# Designing a minibinder against polyketide cyclase

The target is polyketide cyclase, possibly one domain of it: MTNDRTLSLSTVSATINAPIEKVDIADWLFHIPDAEYQRCSHAHIAAGTTTTDDGRPMSINVEMIGDAFVVQHYIGEVRQSDFCRMVSISDSISPTGRNKLQVVWELRVRKVDDQTCEFTNHIHSSAIDQTLAFLAEHGIPFEQARASRQQASHAHNQEETPKFAKSIERRALGIPTGLTNGEKQ

The starting minibinder is: MRIRESDIERLIELLERRFREAGVEIDEERLKRAIEEFFKSNPPITVDEVEDLLIYIAYELPMSSDRDVQKQFFKVLFKTIEELYAMLLKLR

Computed backbone of the complex, before any changes:
């Protein structure tokens, strides 16, 4: 069972009310304004982008998950209009100490009809050697870390995914960030 | 590229000011010591080193038990370090 290094695996979908031809996941991911990122979850603290030393674009997300401050250093292995695969060796800072883990973040959109798409947010976090060393050093059983991470990750995914879908929709339709036309009853 | 001693002093002053403006109390002597210690080995200025600086500072300063204060602390820290990165990697 547990030679697998998976700490969490979560998939959540939401509707984007825009034609798929107007949706560009990679464009959205690398250009989402910091303030809009923060509006997508109570747990989101800040977002930014940078370029790695070897020239690859990096998307940085800063968020609180449980009692941990987490910095995601996402590098795109696939950056397409309908699919992004982002990989990070993330830093986690909590009262117990500094830790690291791998996070793979995959965003996908598929056409449903001429006016709508299905957006899917998939998050897979895994222990690396440093993660395992940290757990052993602090006497934390892997299964306990897995259960805790799974619960926190899935709850966060459920909160953020519909908000991300609306953010992508607004960008696809050219709706300015911070103005929510027709969102009220 | 290597950070100059005058840039280290400017970073410390900038962080202290931004924490004060945000109403986040910090141990300014401890902040100064953490930044000075990080740069003691005169590391090259790279994306990895700037990201490591953020994590190093966050680990060295005591964290508030108030979650809203924690969020504001990390927001100020991240945004200030991001600006430093942008300045230092603007090459001629």

All structures and effects on binding here are computed predictions, presumably reasonable guesses but never measured.

## Helix 3 and neighboring helix 4

The first variant changes binder Glu51 to Tyr, Tyr59 to Met and Lys79 to Leu. Glu51 rests on target His73, Tyr59 lies against target Gly97 and Arg98, and Lys79 only grazes the surface. The combination is predicted to diminish binding. Tyr51 reaches additional target residues, Ile60 and Val71, but Met59 scarcely meets Arg98, and the binder shifts, giving up contacts elsewhere that may outweigh the gain.

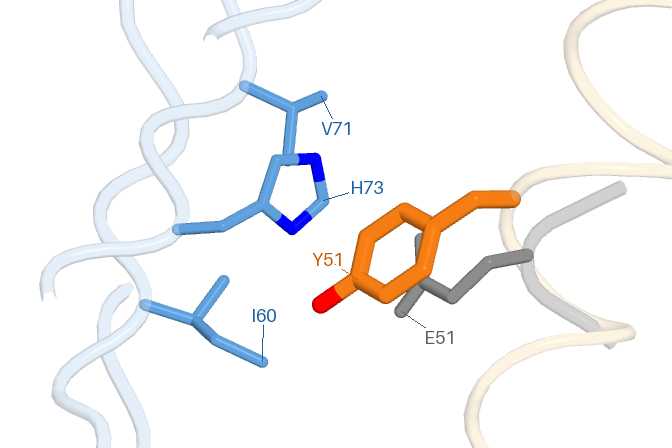
Glu51 to Tyr beside target Ile60, Val71 and His73, with the old binder laid onto the new pose (old side chain gray, new orange, target blue). These views use one predicted model apiece and draw its polar contacts as dashes; a bond that most other predictions lack is treated as absent in the text.

Next come Glu51 to Asp, Asp52 to Ala and Lys71 to Leu. Asp52 forms a salt bridge with target Arg98, while Lys71 touches target Ile45 and hydrogen-bonds to the His42 backbone. This variant is inferior by the score. Asp51 hydrogen-bonds to target His73 and Leu71 meets target Ala43 and Ile45, but the binder moves. Losing both the salt bridge and the backbone bond is a plausible cause.

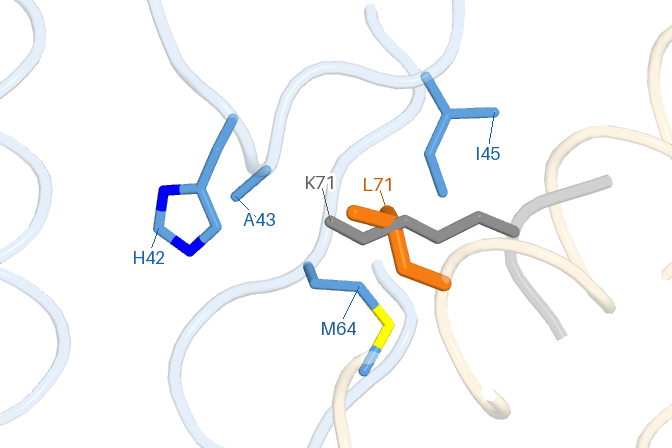
Lys71 to Leu near target His42, Ala43, Ile45 and Met64.

Asp52 to Glu is paired with Ile55 to Asp, where the isoleucine lies against target Asp91, Ile93 and Arg98. Predicted binding diminishes. Glu52 forms salt bridges with target Arg98 and Lys100, yet both new carboxylates sit near target Asp91, and position 55 loses Ile93. Charge repulsion and poorer hydrophobic contact are the likely costs.

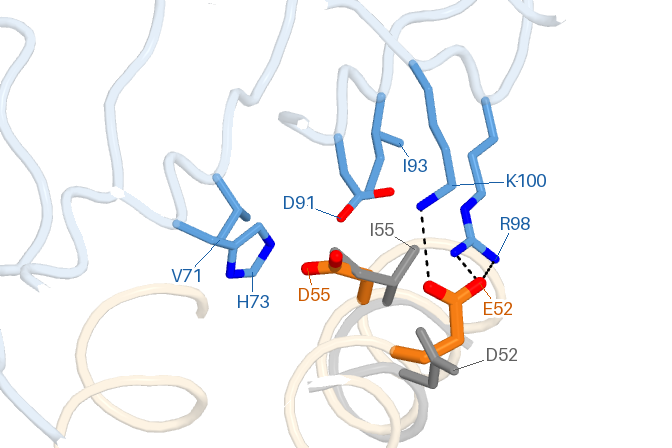
Ile55 to Asp and Asp52 to Glu near target Asp91, Ile93, Arg98 and Lys100.

The starting design now receives Asp48 to Leu, Tyr59 to Met and Glu82 to Asp. Asp48 has no stable partner, Tyr59 covers target Gly97 and Arg98, and Glu82 brushes target Gly48 and Thr49. The set is predicted to boost binding and becomes the running best. In a shifted pose, Leu48 meets target Met58, Met59 retains Arg98, and Asp82 hydrogen-bonds to target Thr50. The added hydrophobic and polar contacts probably help, though no replacement is isolated.

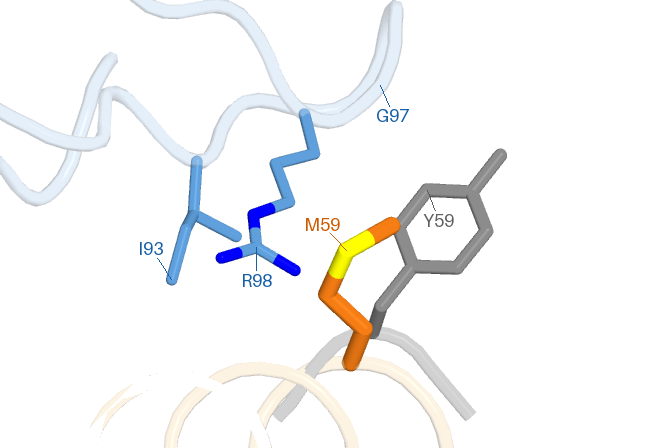
Tyr59 to Met beside target Ile93, Gly97 and Arg98.

## Helix 4 and the flanking contacts

Asp68 to Glu, Phe74 to Leu and Tyr85 to Lys follow. Asp68 is unengaged, Phe74 nestles against target Ile45, Val62 and Phe69, and Tyr85 now hydrogen-bonds to target Asp53. By the score, the result is inferior to the running best. Glu68 stays free, Leu74 misses Val62, and Lys85 bonds to target Thr50 instead of Asp53. Leucine may fill the hydrophobic patch less well than a ring.

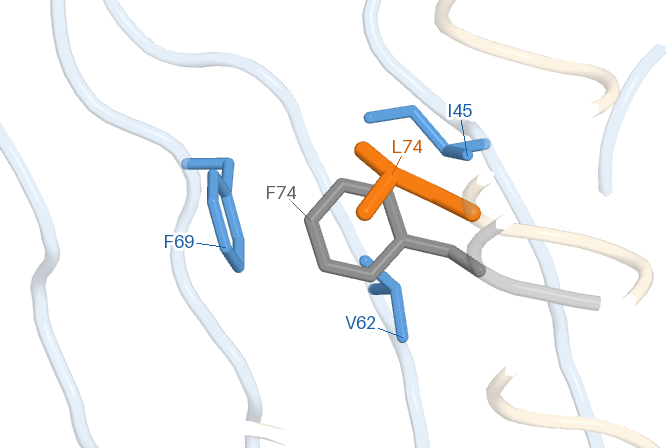
Phe74 to Leu against target Ile45, Val62 and Phe69.

Another variant combines Met59 to Val, Lys71 to Met and Lys75 to Thr. The original residues touch target Arg98, Ile45 and Asp34 respectively, the last through a salt bridge. Binding is predicted to diminish sharply. Val59 keeps Arg98 and Met71 adds target Ala43 and Met64, but the salt bridge disappears. The binder also shifts, losing contacts with target Asp53 and Met58, so the damage may extend well beyond the replaced sites.

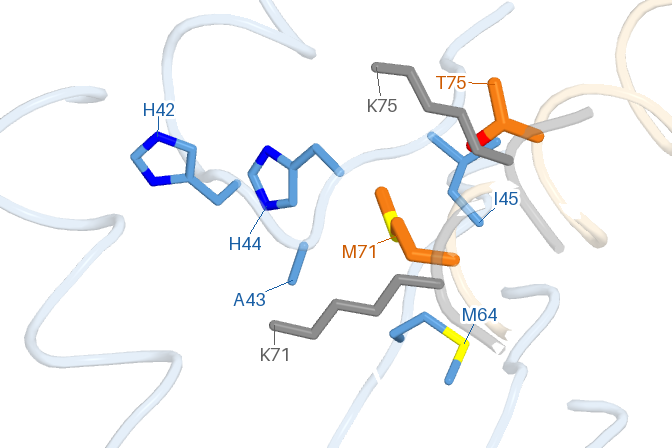
Lys71 to Met and Lys75 to Thr near target His42, Ile45 and Met64, with the old binder laid onto the new pose.

Thr46 to His, Lys71 to Trp and Phe74 to Val alter residues resting on target Asp53, Ile45 and the Ile45–Val62–Phe69 patch, respectively. The variant is far inferior by the score. It has no reliable placement, so contacts cannot explain the loss. Tryptophan might crowd Ile45 while valine leaves the patch underfilled.

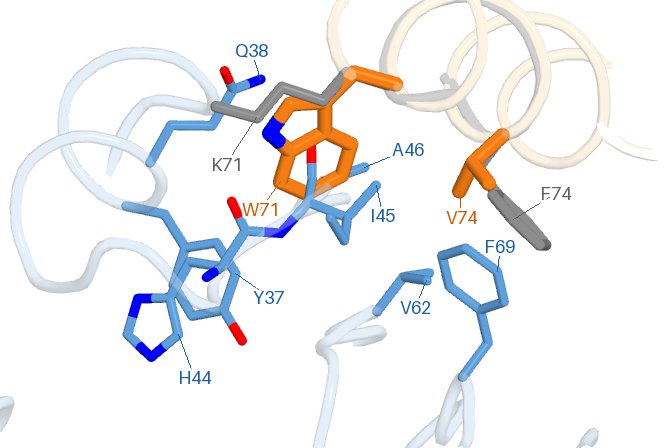
Lys71 to Trp and Phe74 to Val near target Ile45, Val62 and Phe69, with the variant laid onto the earlier design's pose.

Asp52 to Leu comes with Tyr85 to Phe. Asp52 pairs with target Arg98, despite lying near the like-charged Asp91, and Tyr85 bonds to target Asp53. Together they are predicted to diminish binding greatly. The model cannot settle on a complex. Neither new side chain can make its predecessor's polar interaction, suggesting that at least one of those interactions matters.

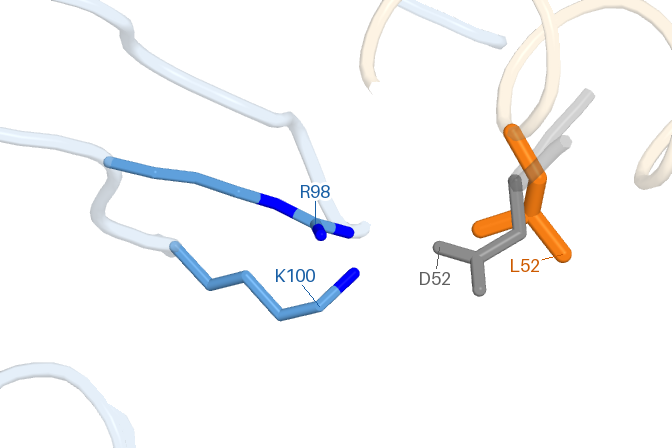
Asp52 to Leu near target Arg98 and Lys100.

Phe78 to Met is tested alone, at a site touching target Ile60, Val62 and Val71. It is superior by the score and is carried forward. Met78 keeps Ile60 and Val62, while binder Val47 gains target Thr50 and binder Asp52 no longer crowds target Asp91. A flexible side chain may let the helices settle more comfortably, even without the Val71 contact.

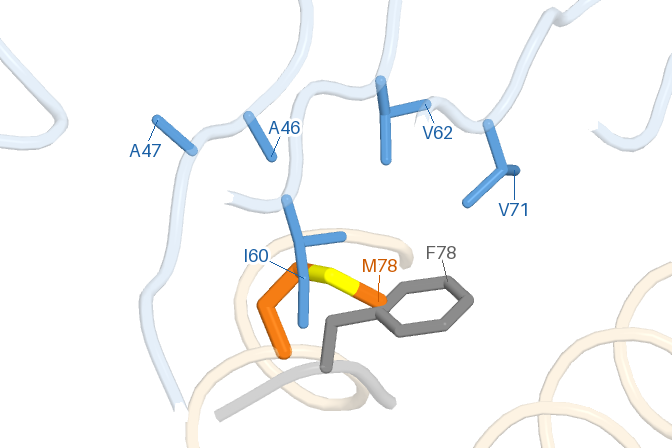
Phe78 to Met near target Ile60, Val62 and Val71.

The next replacements are Arg67 to Ala, Gln70 to Asn and Ile81 to Tyr. Arg67 bonds to the target's His42 backbone and leans on Ile45, Gln70 touches target Phe69, and Ile81 skims target Thr50 and Ile60. Predicted binding diminishes steeply. No dependable pose emerges, leaving the cause uncertain, although alanine cannot supply arginine's reach or side-chain hydrogen bond.

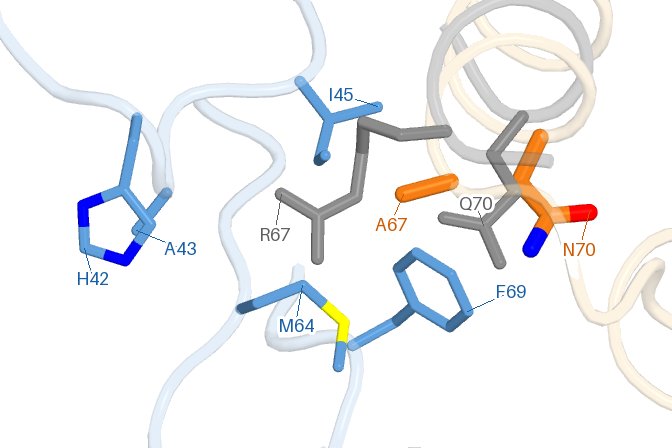
Arg67 to Ala and Gln70 to Asn near target His42, Ile45 and Phe69, with the variant laid onto the earlier design's pose.

Val47 to Arg joins Arg67 to Leu and Gln70 to Met. Val47 touches target Thr50 and bonds through its backbone to target Asp53, while Arg67 and Gln70 hold the contacts just described. The score rates this variant far inferior. Arg47 adds hydrogen bonds to target Thr50 and Thr51, and Met70 keeps Phe69, but Leu67 has no lasting partner. Both variants lacking Arg67 fare poorly, which implicates its loss without proving it responsible.

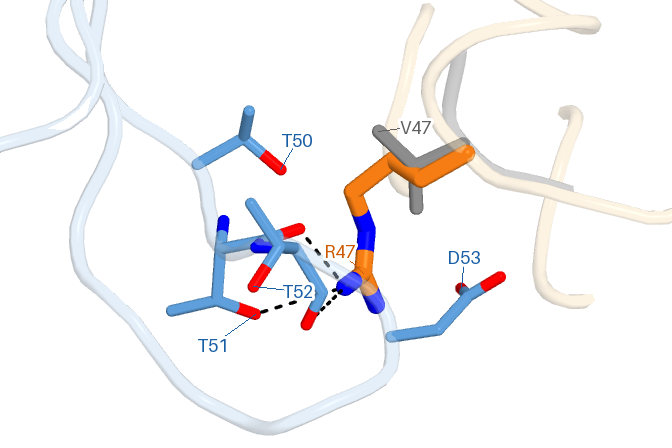
Val47 to Arg beside target Thr50, Thr51, Thr52 and Asp53.

## The target's strands around His73 and Thr50

Glu51 to Tyr returns, this time with Ile81 to Leu. Glu51 now touches target Ile60 and hydrogen-bonds to His73, while Ile81 still only skims target Thr50 and Ile60. The pair is predicted to boost binding and becomes the running best. Leu81 settles on Thr50. Tyr51 lies against target Ile60, Val71 and His73, hydrogen-bonding to His73, Asp91 and the Val71 backbone. A ring with a polar tip seems suited to this mixed surface. It makes none of these bonds in the first variant, so its value probably depends on the surrounding residues and pose.

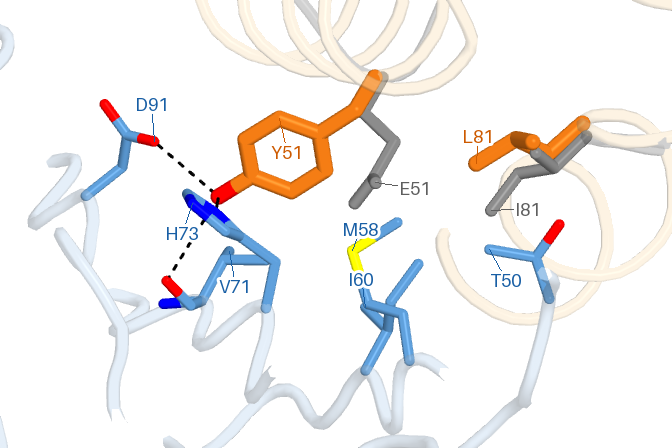
Glu51 to Tyr and Ile81 to Leu near target Thr50, Ile60, Val71, His73 and Asp91.

## Helix 2 and the margin of helix 4

Arg33 to Glu reverses a charge on helix 2, at a position with no stable target contact. Predicted binding is essentially unchanged, and the running best stays. Glu33 is equally unengaged, which probably explains the indifference.

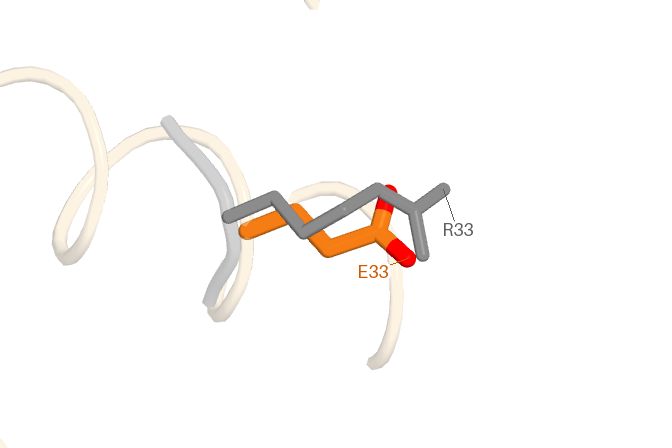
Arg33 to Glu, with no target residue close enough to draw.

Lys79 to Leu, now alone, replaces another residue without a regular partner. The score is about level, so Lys79 remains. Leucine finds no contact either, making it a less likely cause of the first variant's loss, though the background differs.

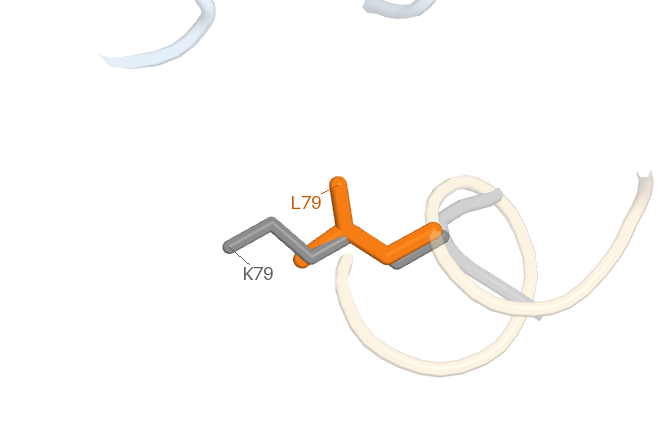
Lys79 to Leu, with no target residue within drawing range.

Glu29 to Gly removes a helix 2 side chain that does not engage the target. It makes little difference to predicted binding and is not kept. Gly29 remains out of contact, and binder Met78 picks up target Ala46 and Ala47 without evident benefit.

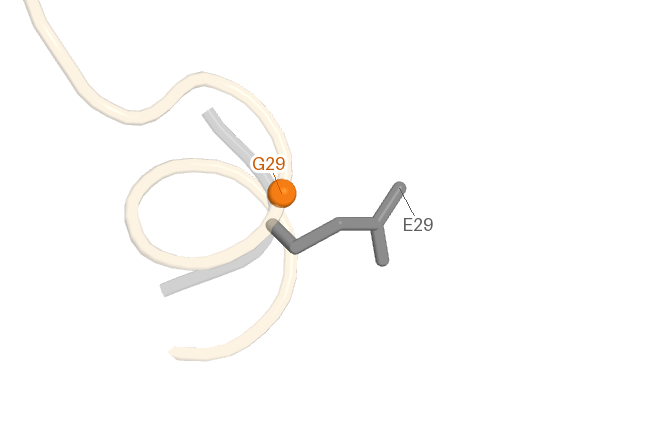
Glu29 to Gly, with no target residue near enough to show.

Lys75 to Gly trims a residue that by now only brushes target Asp34 and Ala46. The variant is comparable by the score, and the running best stands. Gly75 still grazes Ala46. With the earlier salt bridge already absent, there is presumably little to lose.

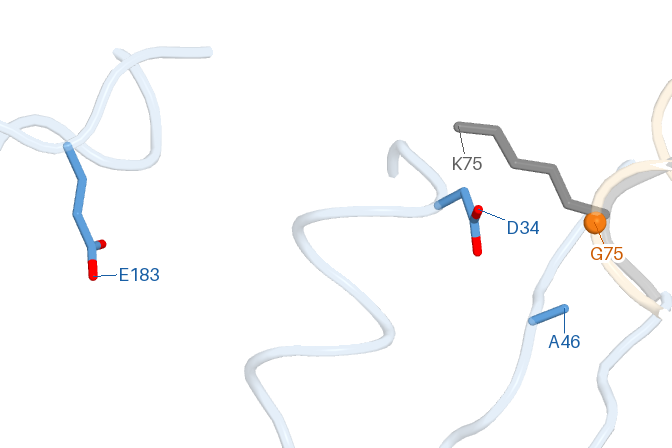
Lys75 to Gly near target Asp34, Ala46 and Glu183.

## What the target wants

The best design overall carries Leu48, Tyr51, Met59, Met78, Leu81 and Asp82. It is far superior to the start by the score, and its interface is confidently predicted.

Its sequence is: MRIRESDIERLIELLERRFREAGVEIDEERLKRAIEEFFKSNPPITVLEVYDLLIYIAMELPMSSDRDVQKQFFKVLMKTLDELYAMLLKLR

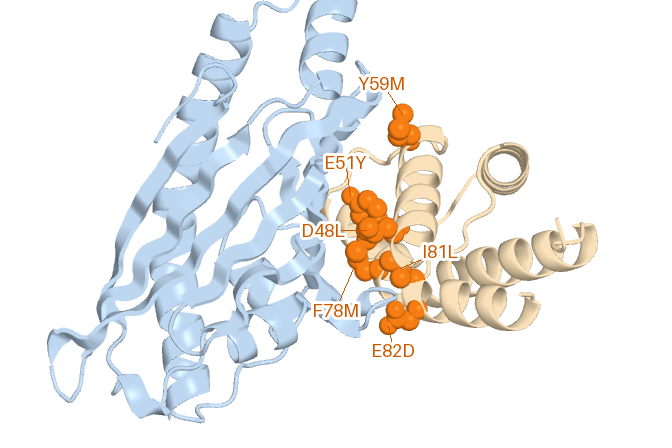
The final complex, with the target pale blue, the binder pale orange and side chains that differ from the start as orange spheres.

The predictions favor hydrophobic side chains from helices 3 and 4 across the target's strands: Leu48 on target Met58, Ile55 and Met59 on target Ile93 and Arg98, Phe74 on target Ile45, Val62 and Phe69, and Leu81 on target Thr50. Near target Ile60, flexible Met78 is preferred to phenylalanine, the only improvement isolated to one replacement. Tyr51 suits the adjoining surface when it can hydrogen-bond around target His73 and Asp91.

The favored designs also keep polar anchors: binder Asp52 to target Arg98, Arg67 to the target's His42 backbone, Asp82 to target Thr50, and both Tyr85 and the Val47 backbone to target Asp53. Although the evidence comes from combined replacements, the predictions argue against removing these anchors, shrinking Phe74, replacing Lys71 with a hydrophobic residue, or adding negative charge at position 55 beside target Asp91. Binder positions 29, 33, 75 and 79 tolerate the single replacements tried, with no clear predicted gain.